The target is a bacterial hemerythrin-like domain-containing protein, and the binder is an 88-residue minibinder.

Target sequence: MARLIDELKRDHVEIDAMLAKVRDSKITNQEAHKILIAAKGKLLAHLKKEDIQLYPVLDKSAVNDAALKRSVDFYAKDMHEITADAVAFFDKYSPADSPIDIEFAKAFGRLYSILSRRLRSEESTLYPAYAKLHPL

Starting binder sequence: HKIDFKKLEKKAEKIEKEYRENNGGNSPEELYSALFDLMVEAIDAYDDAHDDDDDDDDDDDDDDDKFEKLMERIYTLMYRVYQKIQSQ

Predicted starting complex, target first:
């Protein structure tokens, strides 16, 4: 149970590392496209793990806690929106012939900010709430 | 949550000046990293100011225009610096 949180945090470290590599000014366009393909797969697998293993547990526990219920509902809706944005970004820029230009930089900066903030928020609020309900 | 566009624009202007004048001791790689940090700072400030729970419709139009112009300035400079790094 805390094992799930450890796995999810490891996913965050891996996703952070992939995005940091794409951010690196020395990355080639070809390497950036390879990392974006891998990042899409990793993010989707991570989100599926949350949908299957994290949120059902939080939903059951939120039945008697209106504040927790509101938080859980917010995080789930917010994650669906972030996922749609991330998938659109990865699909647009993963092809090897897609340009790494000003539109890429704008879209990547937006995604980086949103995703980084979301991952930190999960670690500071959502994951501790899960761990309290399902201690080691 | 008011966005301090003058502060953000001043940061962008400083980095742009360092790039143009090749001054201040920062490498192109360091300037790119500083611009990326500024980009994230601006996006975070914009998102904080436009929280859906406390929306004020009249403020959104002016902030959107200023934000778009600021971001285009930052992105354009990032691309120039990136091209310089790749040309080395």

The site on the target takes in a helical face from I102 to R117, the loop residues I100 and D101 just before it, and a neighboring stretch from R23 to N29 that is mostly loop. Every structure and every effect on binding described here comes from computation, not experiment.

Each step makes one substitution in the binder and compares the result with the incumbent, the best design up to that point. The first incumbent is the starting design, which the model cannot place on the target with confidence.

## Step 1: Q86->G

Introducing Q86->G in the binder's third helix is predicted to lower binding. Glycine removes the side chain and tends to loosen helices, but neither version has a reliable pose, so contacts cannot supply a cause. Q86 stays.

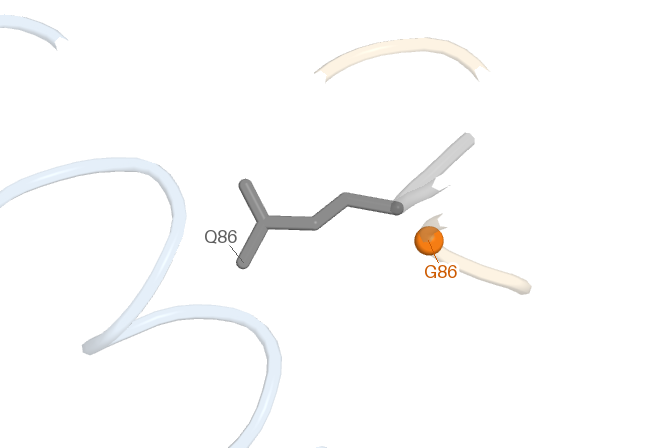
Q86->G, old binder laid onto the new pose, with the old side chain in gray and the new in orange; target residues, blue in the close-ups, are too distant to appear here. Each close-up shows one of several predicted models, with close polar atoms joined by dashes; some don't hold up in repeat predictions, and the text doesn't count them.

## Step 2: I85->Y

Given I85->Y, also in the third helix, the model expects diminished binding. A branched aliphatic side chain becomes a larger aromatic one, and the binder's placement remains uncertain. The incumbent keeps I85.

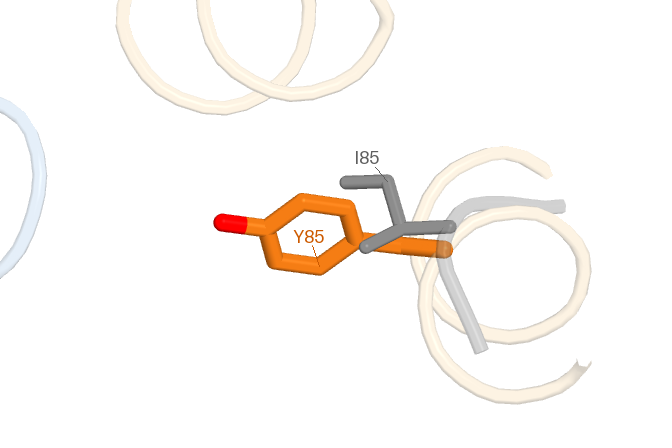
I85->Y, old binder laid onto the new pose, with no target residue near enough to draw.

## Step 3: F36->M

If F36->M is made in the second helix, predicted binding is poorer. Methionine is still hydrophobic but trades a rigid ring for a flexible chain. There are no dependable contacts to compare, and F36 is retained.

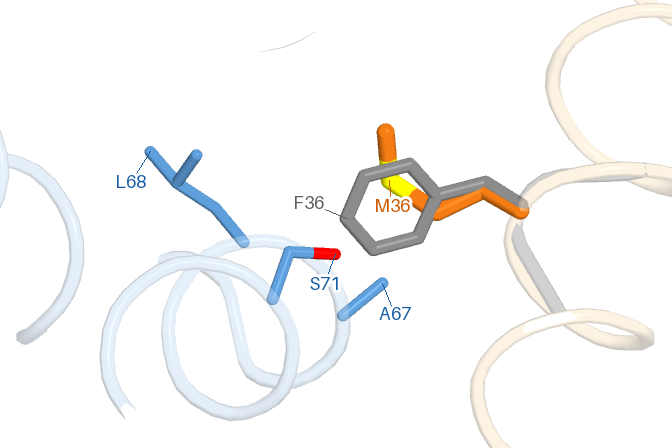
F36->M, old binder laid onto the new pose, with target A67, L68 and S71.

## Step 4: Q86->L

The Q86->L variant's modelled grip on the target is looser than before. Leucine favors helices but gives up glutamine's side-chain hydrogen bonding. With the pose still unresolved, the cause is unknown, and the substitution is dropped.

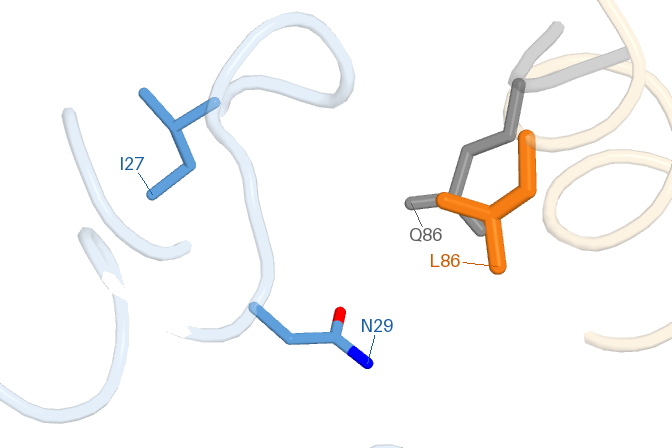
Q86->L with target I27 and N29.

## Step 5: D37->E

Computed binding after D37->E is worse than the incumbent's. This second-helix substitution keeps the negative charge and extends its reach by one carbon, without settling the binder on the target. D37 stays.

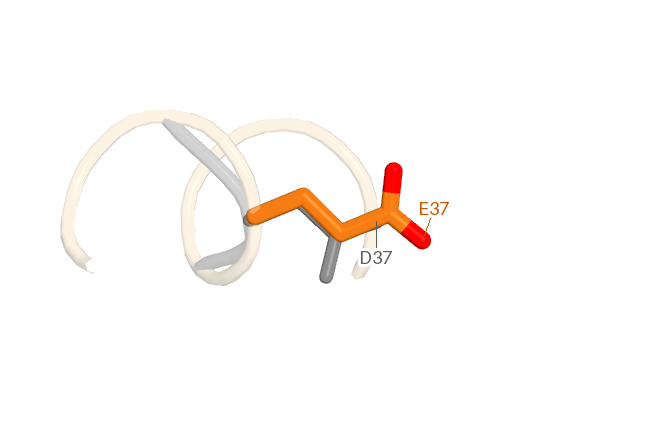
D37->E, old binder laid onto the new pose, with no target residue in range.

## Step 6: F36->Y

In a word, the prediction for F36->Y is worse. The ring survives and gains a polar hydroxyl, but again there is no trustworthy pose from which to read a reason. The starting design remains the incumbent.

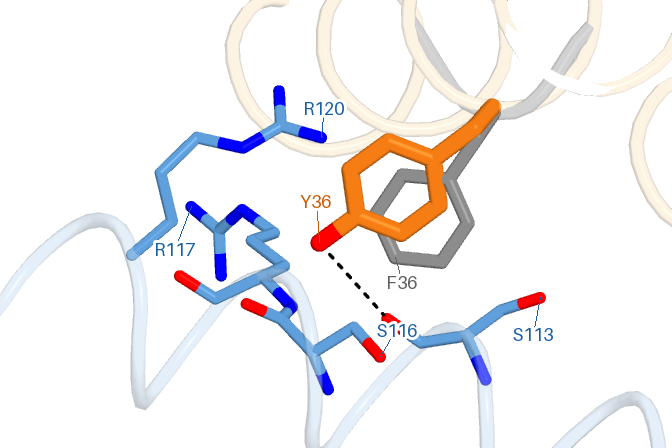
F36->Y, old binder laid onto the new pose, with target S113, S116, R117 and R120.

## Step 7: Q86->H

Introducing Q86->H is predicted to raise binding, and the binder now has a credible pose. H86 hydrogen-bonds to the backbone of target S25 and rests against target K26. Histidine offers polar atoms on a compact, flat ring, a combination that glutamine, glycine and leucine lack and that may suit this loop. The variant becomes the incumbent.

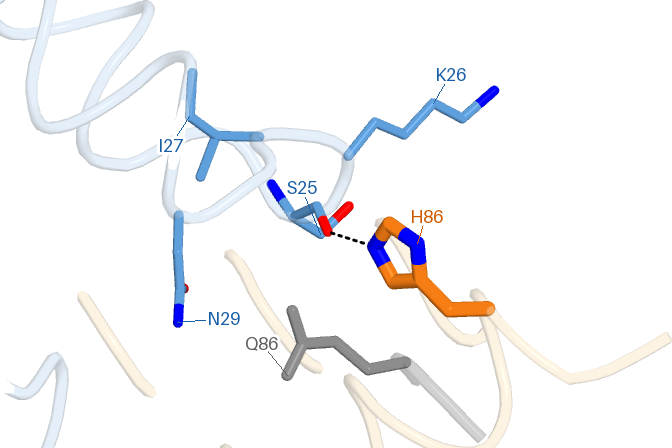
Q86->H with target S25, K26, I27 and N29.

## Step 8: Y75->F

Given Y75->F, the model expects greatly diminished binding. In the incumbent, Y75 on the third helix hydrogen-bonds to the backbone of target I100 and lies against D101, I102 and A105. Phenylalanine lacks only the hydroxyl, yet the binder loses its defined pose, suggesting that this group helps position it. Y75 stays.

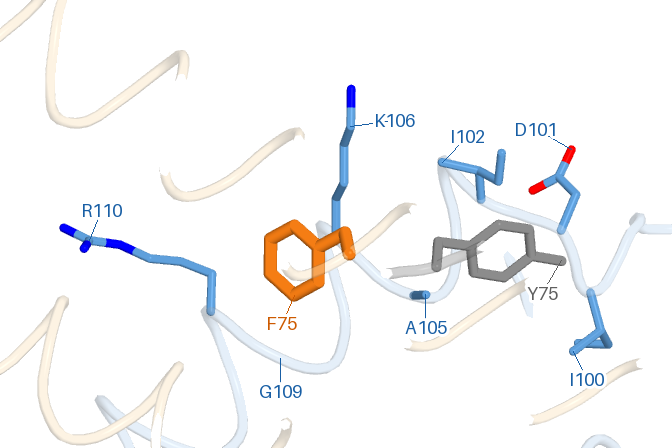
Y75->F with target residues including I100, D101, I102 and A105.

## Step 9: D47->F

If D47->F is made, predicted binding is far poorer. D47, on the second helix, forms a salt bridge with target R110, and with phenylalanine there the model can no longer place the binder reliably. Replacing an acid with a bulky, uncharged ring probably suits this arginine-bearing surface badly. D47 is kept.

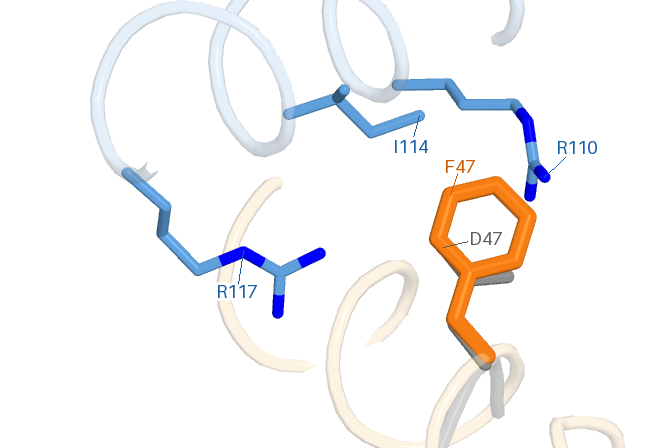
D47->F, variant laid onto the earlier design's pose, with target R110, I114 and R117.

## Step 10: Y82->R

The Y82->R variant's modelled grip is tighter than before. Y82, on the third helix, touches target S25 and hydrogen-bonds to the backbone of I27. Arginine gives up the S25 contact but keeps the I27 bond, adds one to N29 and leans on I100. Its length and several hydrogen-bond donors plausibly let it link the two parts of the site.

Elsewhere, binder Y79 gains contact with target D101, and binder H86 gains a hydrogen bond to the backbone of target I27. R82 joins H86 in the incumbent.

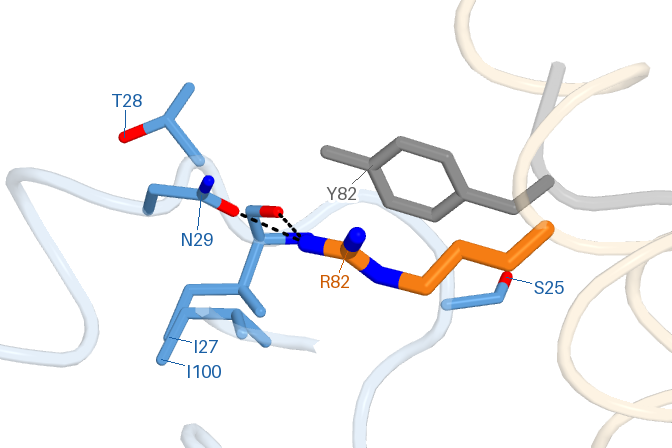
Y82->R with target S25, I27, T28, N29 and I100.

## Step 11: Y75->F

Computed binding after Y75->F, now tried with R82 present, is worse than the incumbent's. Here Y75 contacts target A105 and K106, without the earlier bond to I100. F75 keeps both contacts and adds I102, but binder Y79 loses touch with target D101 and I102, and binder D47 loses a salt bridge it has in this incumbent with target R117.

The I100 bond therefore cannot be the whole reason tyrosine is preferred. The hydroxyl may also influence how the binder sits as a whole. Y75 stays.

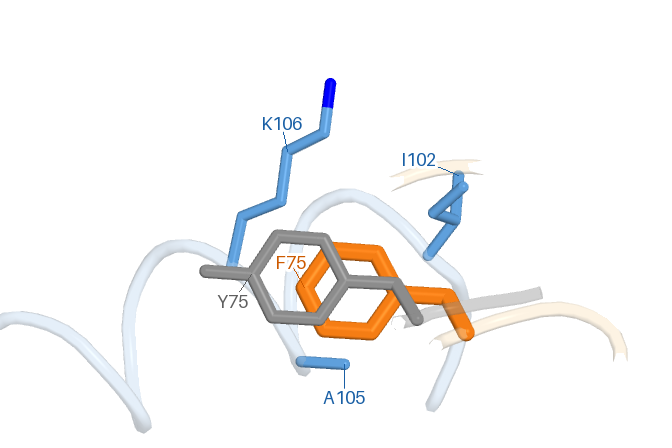
Y75->F with target I102, A105 and K106.

## Step 12: F36->I

The forecast for F36->I is, in short, far worse. Binder F36 nestles against target R23, F108 and Y112, whereas the isoleucine variant has no dependable pose. Since methionine and tyrosine also fared worse in the starting design, the position seems to need a flat, wholly nonpolar ring, with neither hydrophobicity nor aromaticity sufficient alone. F36 is retained.

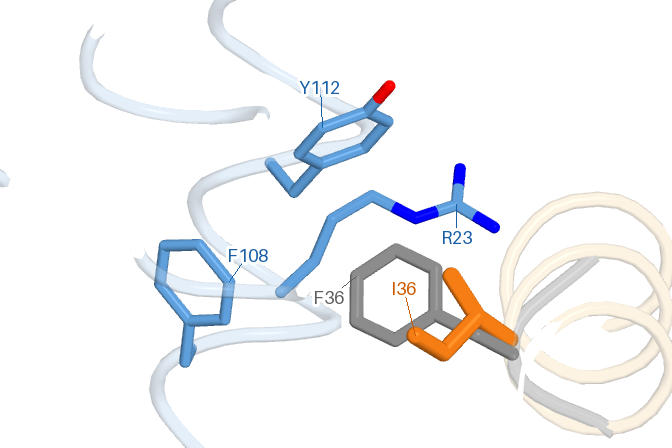
F36->I, variant laid onto the earlier design's pose, with target R23, F108 and Y112.

## Step 13: N26->I

Introducing N26->I in a binder loop is predicted to raise binding greatly. Neither side chain makes a lasting contact with the target, so the effect appears indirect. Along the second helix, binder M39 shifts from target G109 to A105, V40 gains G109, and I43 gains K106. Meanwhile binder D47 loses its bridge to R117, and Y75 leaves K106.

Isoleucine may restrict the loop and reseat the helix's hydrophobic face, though the contacts do not establish this. I26 is carried forward with R82 and H86.

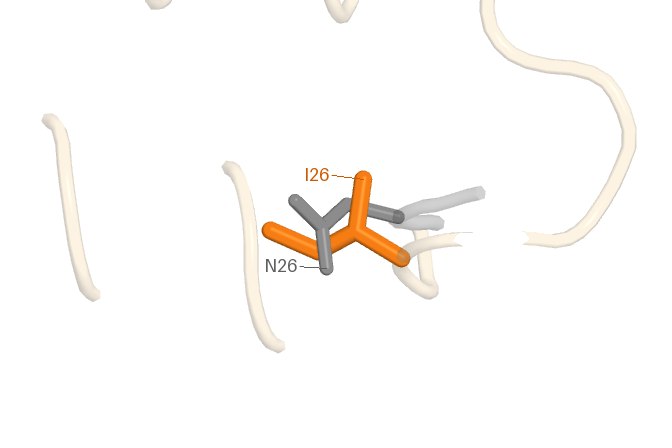
N26->I, with no target residue close enough to show.

## Step 14: I85->V

Given I85->V, the model expects essentially unaltered binding. I85 only grazes target S25 and K26. The smaller valine settles against both, and binder Y32 gains contact with target D24, but these additions bring no clear benefit. The incumbent keeps I85.

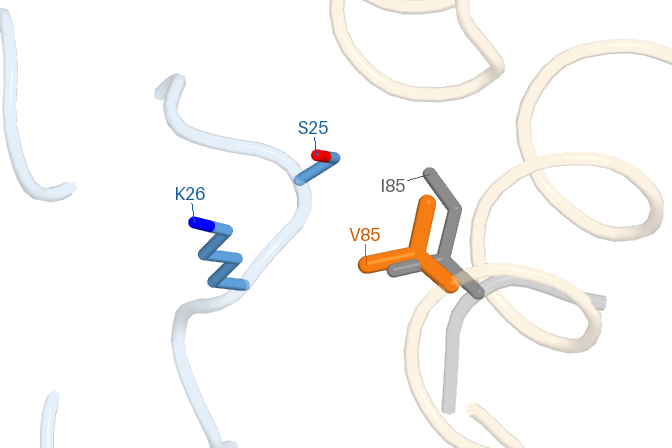
I85->V with target S25 and K26.

## Step 15: D51->A

If D51->A is made, predicted binding is comparable. The position lies in the binder's long acidic loop, and neither residue engages the target consistently, which probably explains why this charge is dispensable. The incumbent is unchanged.

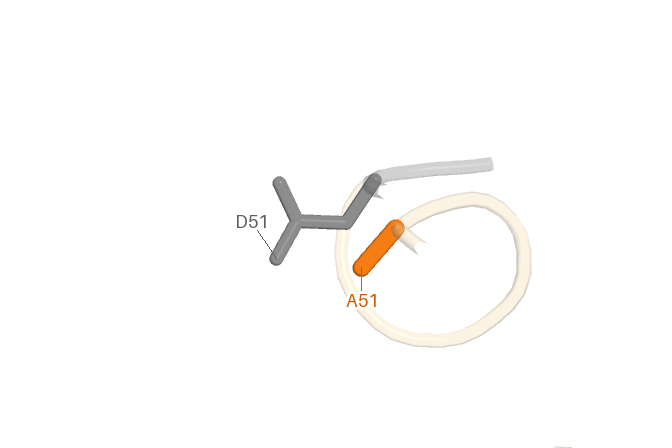
D51->A, with no target residue near enough to draw.

## Step 16: Y32->H

The Y32->H variant's modelled grip is about as tight as before. On the second helix, both tyrosine and histidine rest against target S25, so either ring seems adequate for this contact. Y32 stays.

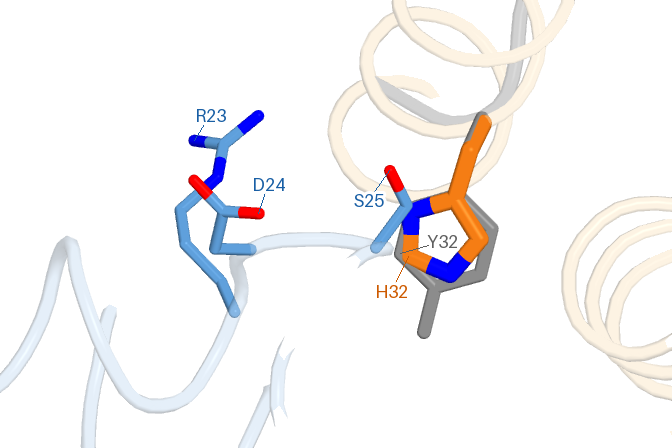
Y32->H with target R23, D24 and S25.

## The resulting design

The best design is the incumbent from step 13, carrying Q86->H, Y82->R and N26->I. It is predicted to bind far better than the start, and the model is confident of its interface.

Final binder sequence: HKIDFKKLEKKAEKIEKEYRENNGGISPEELYSALFDLMVEAIDAYDDAHDDDDDDDDDDDDDDDKFEKLMERIYTLMYRVRQKIHSQ

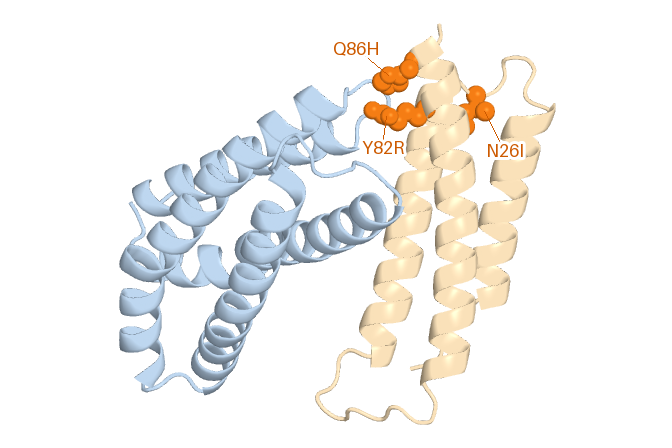
The whole final complex, with the target in pale blue, the binder in pale orange and the side chains that differ from the start as orange spheres.

## What the target wants

The predictions favor a hydrophobic strip along the binder's second helix. Its phenylalanine at 36 meets target R23, F108, G109 and Y112, while binder M39, V40 and I43 cover the target helix from A105 to S113. On the third helix, tyrosine is preferred at 75, against target D101, I102 and A105.

Around this strip, acids answer the target's positive charges. Binder D47 pairs with target R110, D37 with R23, D44 with R117, E29 with K26 and E68 with K106. Of these acids, only D47 and D37 are tested by substitution.

At the target's S25 to N29 stretch, the predictions favor hydrogen-bonding side chains: arginine at binder position 82 and histidine at 86. Isoleucine is favored over asparagine in the binder's loop at 26, apparently through an indirect effect. Histidine at 32, alanine at 51 and valine at 85 are each tolerated.

The substitutions to avoid, by these predictions, are isoleucine at 36, phenylalanine at 47 and phenylalanine at 75. Methionine or tyrosine at 36, glutamate at 37, tyrosine at 85, and glycine or leucine at 86 are also disfavored, though only in a design whose pose is uncertain.